Q: The target is a bacterial nucleotidyltransferase domain-containing protein: MARDQVPKSVKREVRKLIKALESEKIRVERVILFGSYAKGEQRRYSDIDVAIVSPDFTGIRFEDNRRLLKVKLLLNSRIETHPYTPEDFADSPFVRDEILEYGIEIV

The starting binder is: QKYNFSPEEYIKYIKYFLKELGVDDELIKKVENLAKKRKYSDGESFLKELDKIKKDNPDFSANELIELYLKQQ

Co-folded model of the target and the binder:
Amino acid sequence: MARDQVPKSVKREVRKLIKALESEKIRVERVILFGSYAKGEQRRYSDIDVAIVSPDFTGIRFEDNRRLLKVKLLLNSRIETHPYTPEDFADSPFVRDEILEYGIEIV
Amino acid sequence: QKYNFSPEEYIKYIKYFLKELGVDDELIKKVENLAKKRKYSDGESFLKELDKIKKDNPDFSANELIELYLKQQ
Repeated sequence: MARDQVPKSVKREVRKLIKALESEKIRVERVILFGSYAKGEQRRYSDIDVAIVSPDFTGIRFEDNRRLLKVKLLLNSRIETHPYTPEDFADSPFVRDEILEYGIEIV
Repeated sequence: QKYNFSPEEYIKYIKYFLKELGVDDELIKKVENLAKKRKYSDGESFLKELDKIKKDNPDFSANELIELYLKQQ
């Protein structure tokens, strides 16, 4: 479990995102906060970078990002979403070197 | 992992996507005309620009996103 250094407001925004994803039939397998917020380097306007792993993503960036934008229009959220299939998540050097190295698992 | 759309496919895709989001037909037509003029076939760049606007303006509706997108072009 990640240490409780993640602001409660960020956790709340991520949980809202998860509920919205599930309501749009995108099953959430894993959610990992990464980037500046995970490293404790965030500023007031820093992106909230969130990797989302779902077997319901296609791995086609256009299709997955289209669905994510639709979901984000239901929310007042600044979250920068990064979709992954489970297979792409397992095979990505960026995941290994950044997300898993410095990320904080929320779900 | 990325698809290259033909110009015709790109225009069709944009119209369906914007209608799905509930964007006004007037704004959809403006985006369609811009896409025809530019002959772009990169739907990913379009989505990235909209995503950036939404991130910077978290309370924007779909119409407001498209209005600002058009203004920036």

All structures and binding outcomes here are predicted, not measured.

What does the binder change Phe5→Tyr do?

A: Phe5 sits in the binder's opening loop, against target Phe62. The mutant is predicted to bind much more tightly and becomes the running best. Tyr5 keeps that contact and also meets target Glu63, forming a hydrogen bond. The added hydroxyl probably helps by engaging a carboxylate that has no other binder partner in this design.

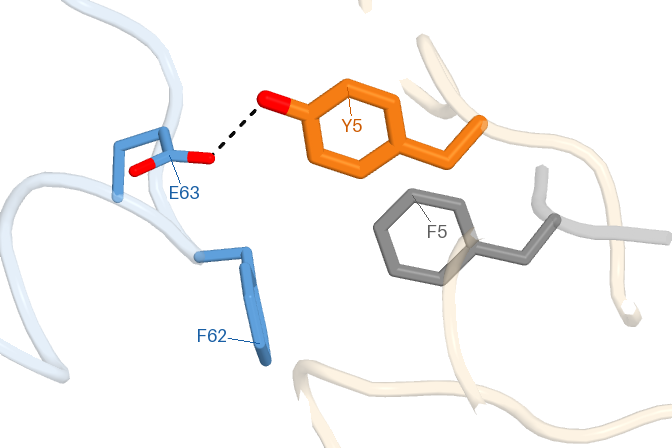
Phe5→Tyr, with the old side chain in gray, the new one in orange, and target Phe62 and Glu63 in blue. Each close-up shows one of several predicted models, with close polar atoms joined by dashes; the text follows the consensus of the predictions, so the two can differ.

Q: What about Tyr13→Arg together with Lys48→Ser?

A: Tyr13, in helix 1, rests on target Phe62, while Lys48, in helix 3, has no lasting contact. Predicted binding is improved, and both changes join the running best. Arg13 still lies against Phe62 and adds a salt bridge to target Glu63, although binder Tyr5 loses touch with Phe62. Ser48 finds no steady partner. Arginine's long stem and charged tip plausibly suit a ring beside an acid, but this mutant cannot separate the two changes.

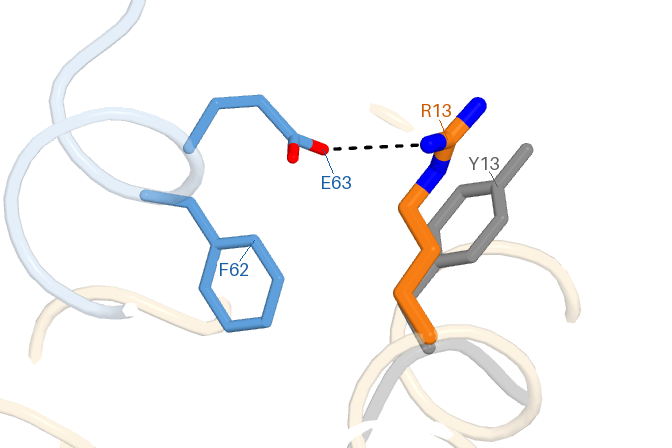
Tyr13→Arg with target Phe62 and Glu63.

Q: How does Gln1→Ser fare?

A: Gln1, at the binder's tip, only brushes target Gly59 and Ile60. Predicted binding is unchanged, so the running best stays. Ser1 makes no lasting contact, which suggests that the glutamine's light touch adds little.

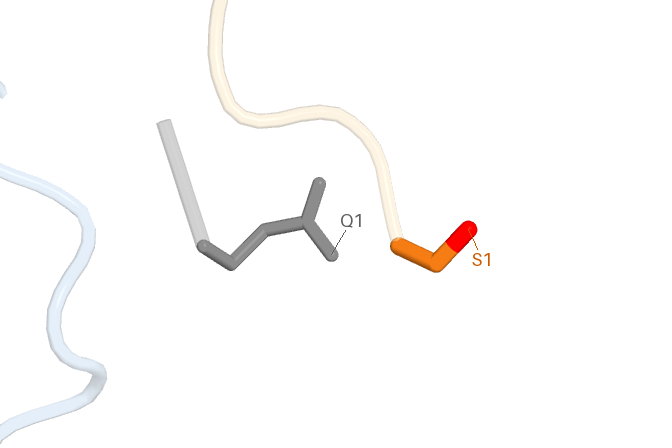
Gln1→Ser, with the old binder laid onto the new pose.

Q: And Asp59→Glu with Phe60→Leu?

A: Both lie in the loop before helix 4, where Asp59 grazes target Asn76 and Phe60 grazes target Leu73. The calculation neither favors nor disfavors the pair, and it is set aside. The replacements make the same faint contacts, so a longer acid and a smaller hydrophobic group seem to matter little at this edge.

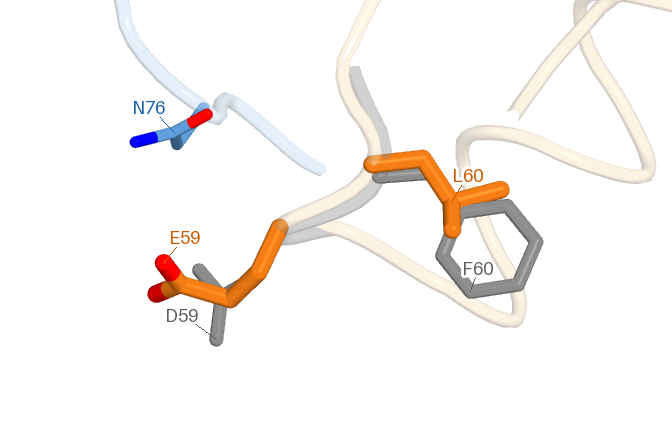
Phe60→Leu and Asp59→Glu with target Asn76.

Q: What happens with Glu20→Asp, Leu21→Phe and Glu44→Asp?

A: In helix 1, Glu20 forms salt bridges with target Arg66 and Lys70, and Leu21 nestles against target Lys70 and Leu73. Glu44, in helix 3, touches target Arg61. This mutant is predicted to bind much more weakly and is dropped. Asp20 keeps the Lys70 bridge but loses the packing there and the bridge to Arg66. Phe21 keeps leucine's partners, and Asp44 gains a salt bridge to Arg61. The shorter reach at position 20 may be responsible, though aspartate's poor fit to helices or phenylalanine's bulk could also contribute.

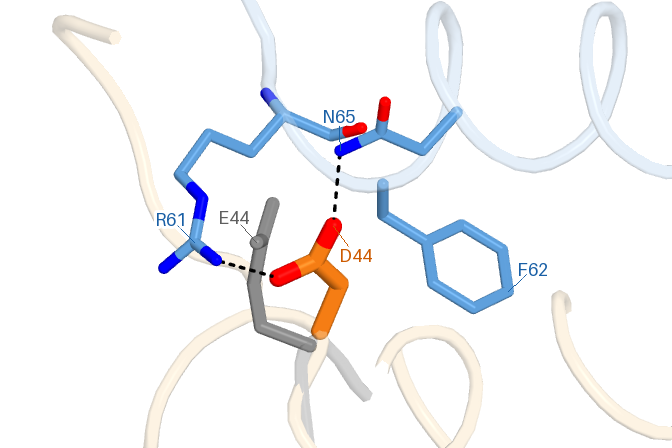
Glu44→Asp with target Arg61, Phe62 and Asn65.

Q: What about Tyr10→Val, Pro58→Ser and Ser61→Lys?

A: Tyr10, in helix 1, presses on target Phe62. In the loop after helix 3, Pro58 rests on target Arg78 and Ser61 skims target Leu73. The combination is strongly disfavored by the calculation and is not kept. Val10 has no steady contact, Ser58 only grazes target Asn76 and Arg78, and Lys61 brushes Leu73 and Asn76. Removing an aromatic neighbor of Phe62 is a plausible cause, but the loop changes may share the blame.

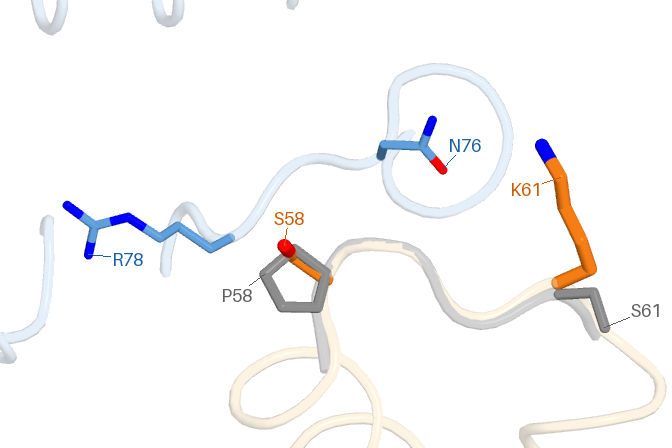
Pro58→Ser and Ser61→Lys with target Asn76 and Arg78.

Q: How does Gln1→Ser do when paired with Glu44→Asn?

A: Gln1 lightly touches target Gly59 and Ile60, and Glu44 leans on target Arg61. Predicted binding stays about the same, and neither change is adopted. Ser1 grazes Gly59, while Asn44 keeps Arg61, meets target Phe62 and hydrogen bonds to its backbone. Those added contacts bring no evident benefit, perhaps because the new bond merely replaces one with water.

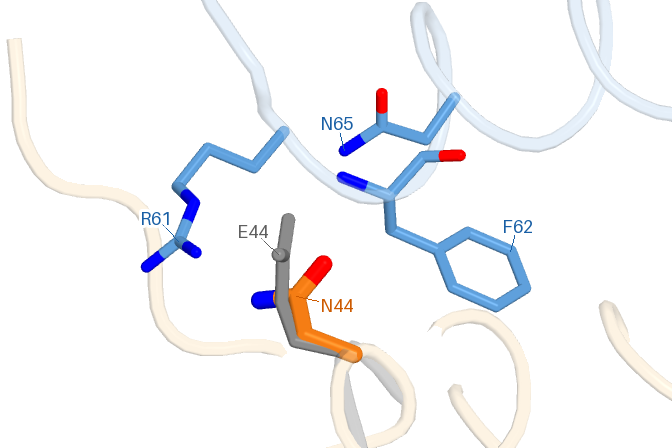
Glu44→Asn with target Arg61, Phe62 and Asn65.

Q: What does Pro7→Asn do?

A: Pro7 sits early in helix 1, with no steady hold on the target. The mutant is expected to bind about equally well, so proline stays. Asn7 has no regular partner either, which probably explains the indifference.

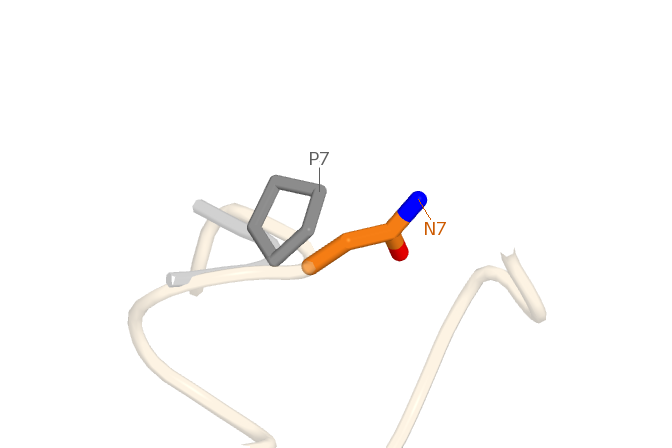
The binder change Pro7→Asn in close-up.

Q: And Pro58→Glu?

A: This loop proline lies against target Arg78. Predicted binding is essentially unchanged, and the running best stands. Glu58 only skims target Asn76, while binder Lys54 and Lys55 stop packing against target Leu69 and Asp47, respectively. These contacts appear dispensable, which hints that losing Pro58 is not the main problem in the earlier mutant containing Tyr10→Val.

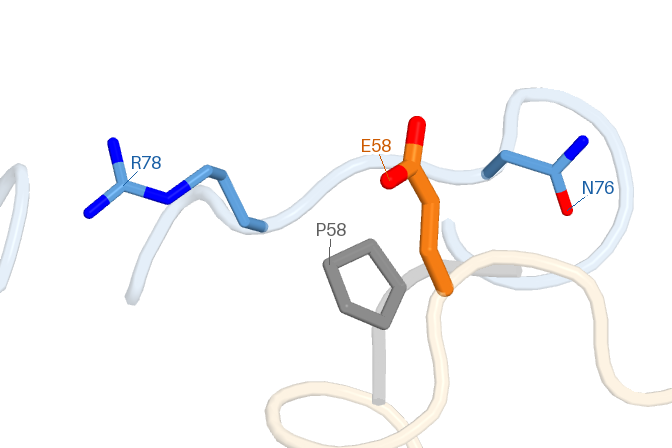
Pro58→Glu with target Asn76 and Arg78.

Q: What comes of Glu44→Met, Ala62→Asn and Leu68→Glu?

A: Glu44 contacts target Arg61. In helix 4, Ala62 just reaches target Leu73, and Leu68 has no stable contact. Together the changes are predicted to strengthen binding, and all three enter the running best.

Met44 lies along target Arg61 and Asn65, while Asn62 and Glu68 gain no contacts. Binder Leu47 and Asp51 now meet target Leu69 as binder Lys54 leaves it. Binder Lys55 loses its salt bridge to target Asp47 and sits near the like charge of target Lys72. A flexible, nonpolar methionine may fit beside Arg61 better than the polar residues tried at position 44, but no mutant isolates its effect.

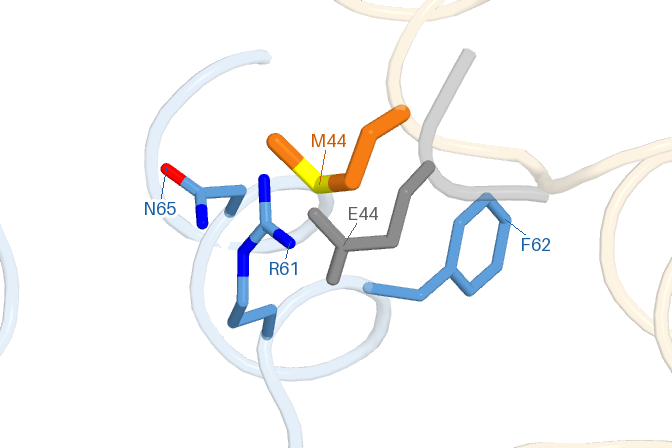
Glu44→Met with target Arg61, Phe62 and Asn65.

Q: What about Asn4→His with Pro7→Asn?

A: Neither Asn4, in the opening loop, nor Pro7 holds on to the target. The calculation shows no real preference, so the pair is left out. His4 and Asn7 also lack steady contacts, consistent with both positions lying outside the interface.

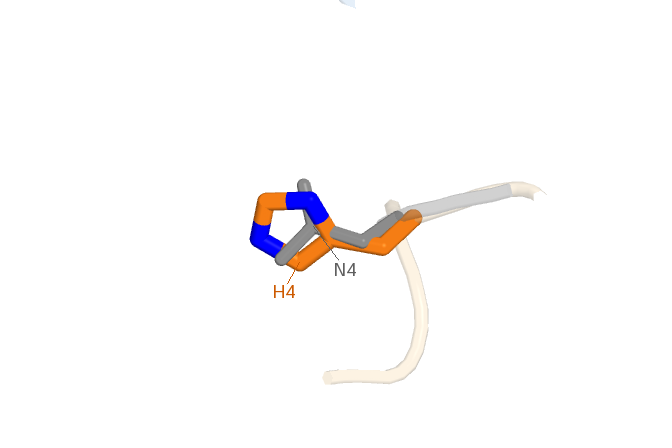
The binder change Asn4→His in close-up.

Q: What happens with Tyr5→Phe, which restores the starting residue?

A: In the running best, Tyr5 touches target Ile60 and Glu63 and hydrogen bonds to the latter. Predicted binding is about the same, and Tyr5 is retained. Phe5 gives up that bond and settles against target Ile60 and Phe62. Binder Arg13 adds packing with Glu63 and binder Met44 with Phe62, while binder Tyr3 loses Ile60.

The hydroxyl that matters so much in the starting design thus seems optional here. One possible reason is that Arg13 now supplies Glu63 with a partner, so the value of a change depends on its neighbors.

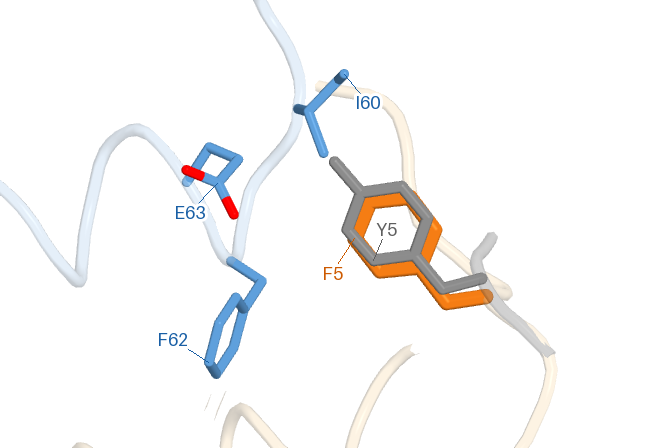
Tyr5→Phe with target Ile60, Phe62 and Glu63.

Q: How do Asn4→His and Asn33→Asp fare together?

A: Asn4 and Asn33, the latter in helix 2, have no lasting target partners. The mutant is expected to be neither a stronger nor a weaker binder and is not carried forward. Neither replacement gains a contact, so the added negative charge is probably too remote to matter.

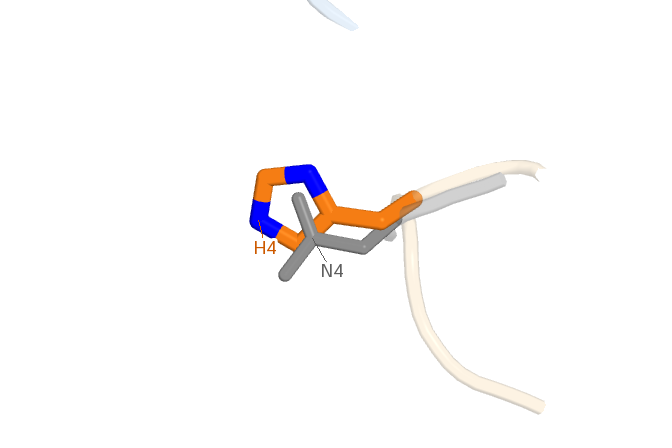
A close view of Asn4→His on the binder.

Q: And Asn4→His with Glu26→Val and Tyr69→Trp?

A: Like Asn4, Glu26 in helix 2 and Tyr69 in helix 4 make no regular contact with the target. Predicted binding holds level, and the running best stays. None of the new residues engages the target, suggesting that extra hydrophobic surface is of little use without something to cover.

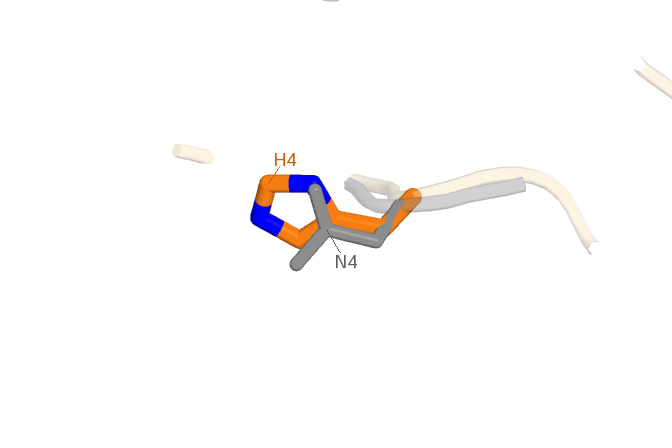
Binder position 4, showing Asn4→His.

Q: What does Asn4→His do alone?

A: The loop asparagine has no steady contact to lose. Predicted binding is again unchanged, and Asn4 remains. His4 finds no lasting partner, and its neutrality alone makes it unlikely to be masking effects of its companions in the earlier mutants.

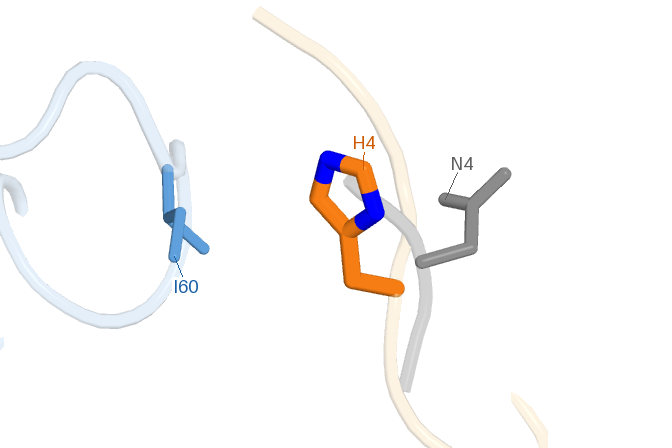
Asn4→His with target Ile60.

Q: What about Gln1→Asn with Ile14→Gln?

A: In the running best, Gln1 rests against target Arg61, and Ile14, in helix 1, against target Phe62. The mutant is predicted to bind about as tightly and is set aside. Asn1 shifts to target Ile60, and Gln14 only grazes Phe62. Binder Tyr10, Arg13 and Leu47 may cover that ring well enough to make up for the isoleucine.

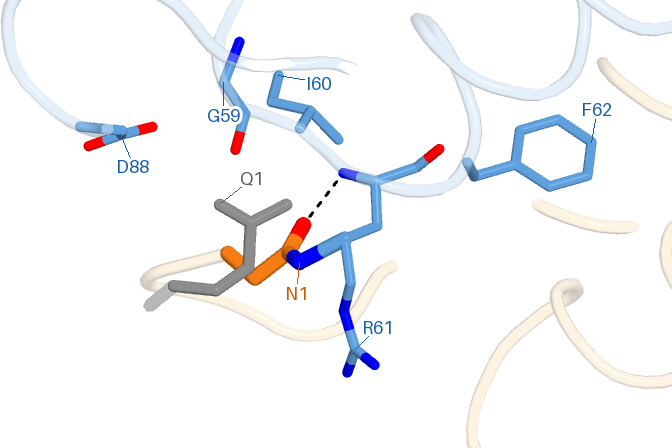
Gln1→Asn with target Gly59, Ile60, Arg61, Phe62 and Asp88.

Q: How does Ala35→Gly fare?

A: Ala35 lies in helix 2 without a stable target contact. The change is neither favored nor disfavored by the calculation, so alanine stays. Gly35 gains no partner, and binder Glu20 stops packing against target Lys70 but keeps its salt bridges. Glycine tends to loosen helices, yet it appears tolerated at this spot outside the interface.

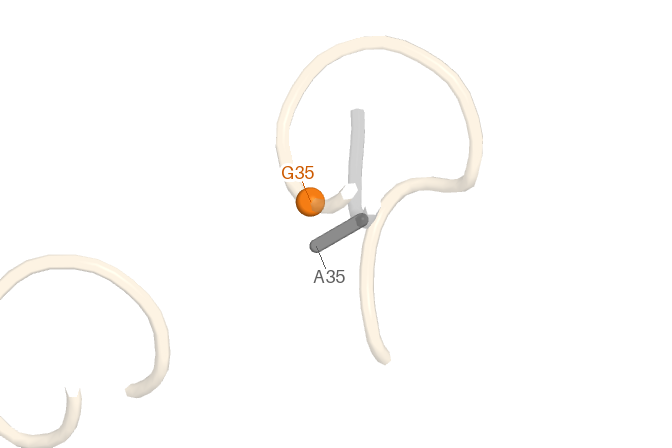
The binder change Ala35→Gly in close-up.

Q: Which design is best overall?

A: It carries Phe5→Tyr, Tyr13→Arg, Glu44→Met, Lys48→Ser, Ala62→Asn and Leu68→Glu. It is predicted to bind much more tightly than the starting binder, and its interface is modelled with confidence.

Its sequence is: QKYNYSPEEYIKRIKYFLKELGVDDELIKKVENLAKKRKYSDGMSFLSELDKIKKDNPDFSNNELIEEYLKQQ

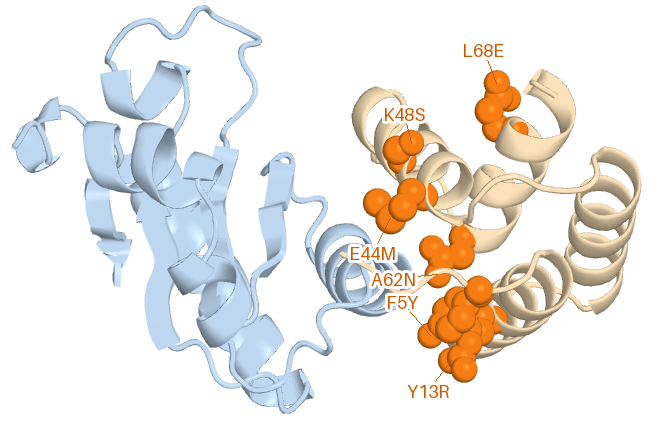
The whole final complex, with the target in pale blue, the binder in pale orange, and side chains that differ from the start as orange spheres.

Q: What does this target want from a binder?

A: The predictions favor nonpolar cover over target Phe62, Leu69 and Leu73. Binder Tyr10, Arg13, Ile14 and Leu47 surround Phe62, with position 14 apparently forgiving. Binder Phe17, Leu47 and Leu50 cover Leu69, and binder Leu21 and Leu65 meet Leu73. Several of these are never varied, so their importance is inferred from contacts alone.

Around that core, the predictions favor polar partners with enough reach. Target Glu63 is served by a hydroxyl at binder position 5 and an arginine at 13, and the hydroxyl seems optional in the final setting. A glutamate at 20 spans target Arg66 and Lys70, while binder Asp51 and Lys55 pair with target Lys72 and Glu80, respectively. Methionine at 44, beside target Arg61 and Asn65, belongs to a favored combination.

The calculation argues against the combinations that shorten Glu20 or remove the ring of Tyr10, though neither change is tested alone. It shows little response to changes at the binder's tip or away from the interface. What it favors is keeping Phe62 well covered while giving the nearby target charges partners that can reach them.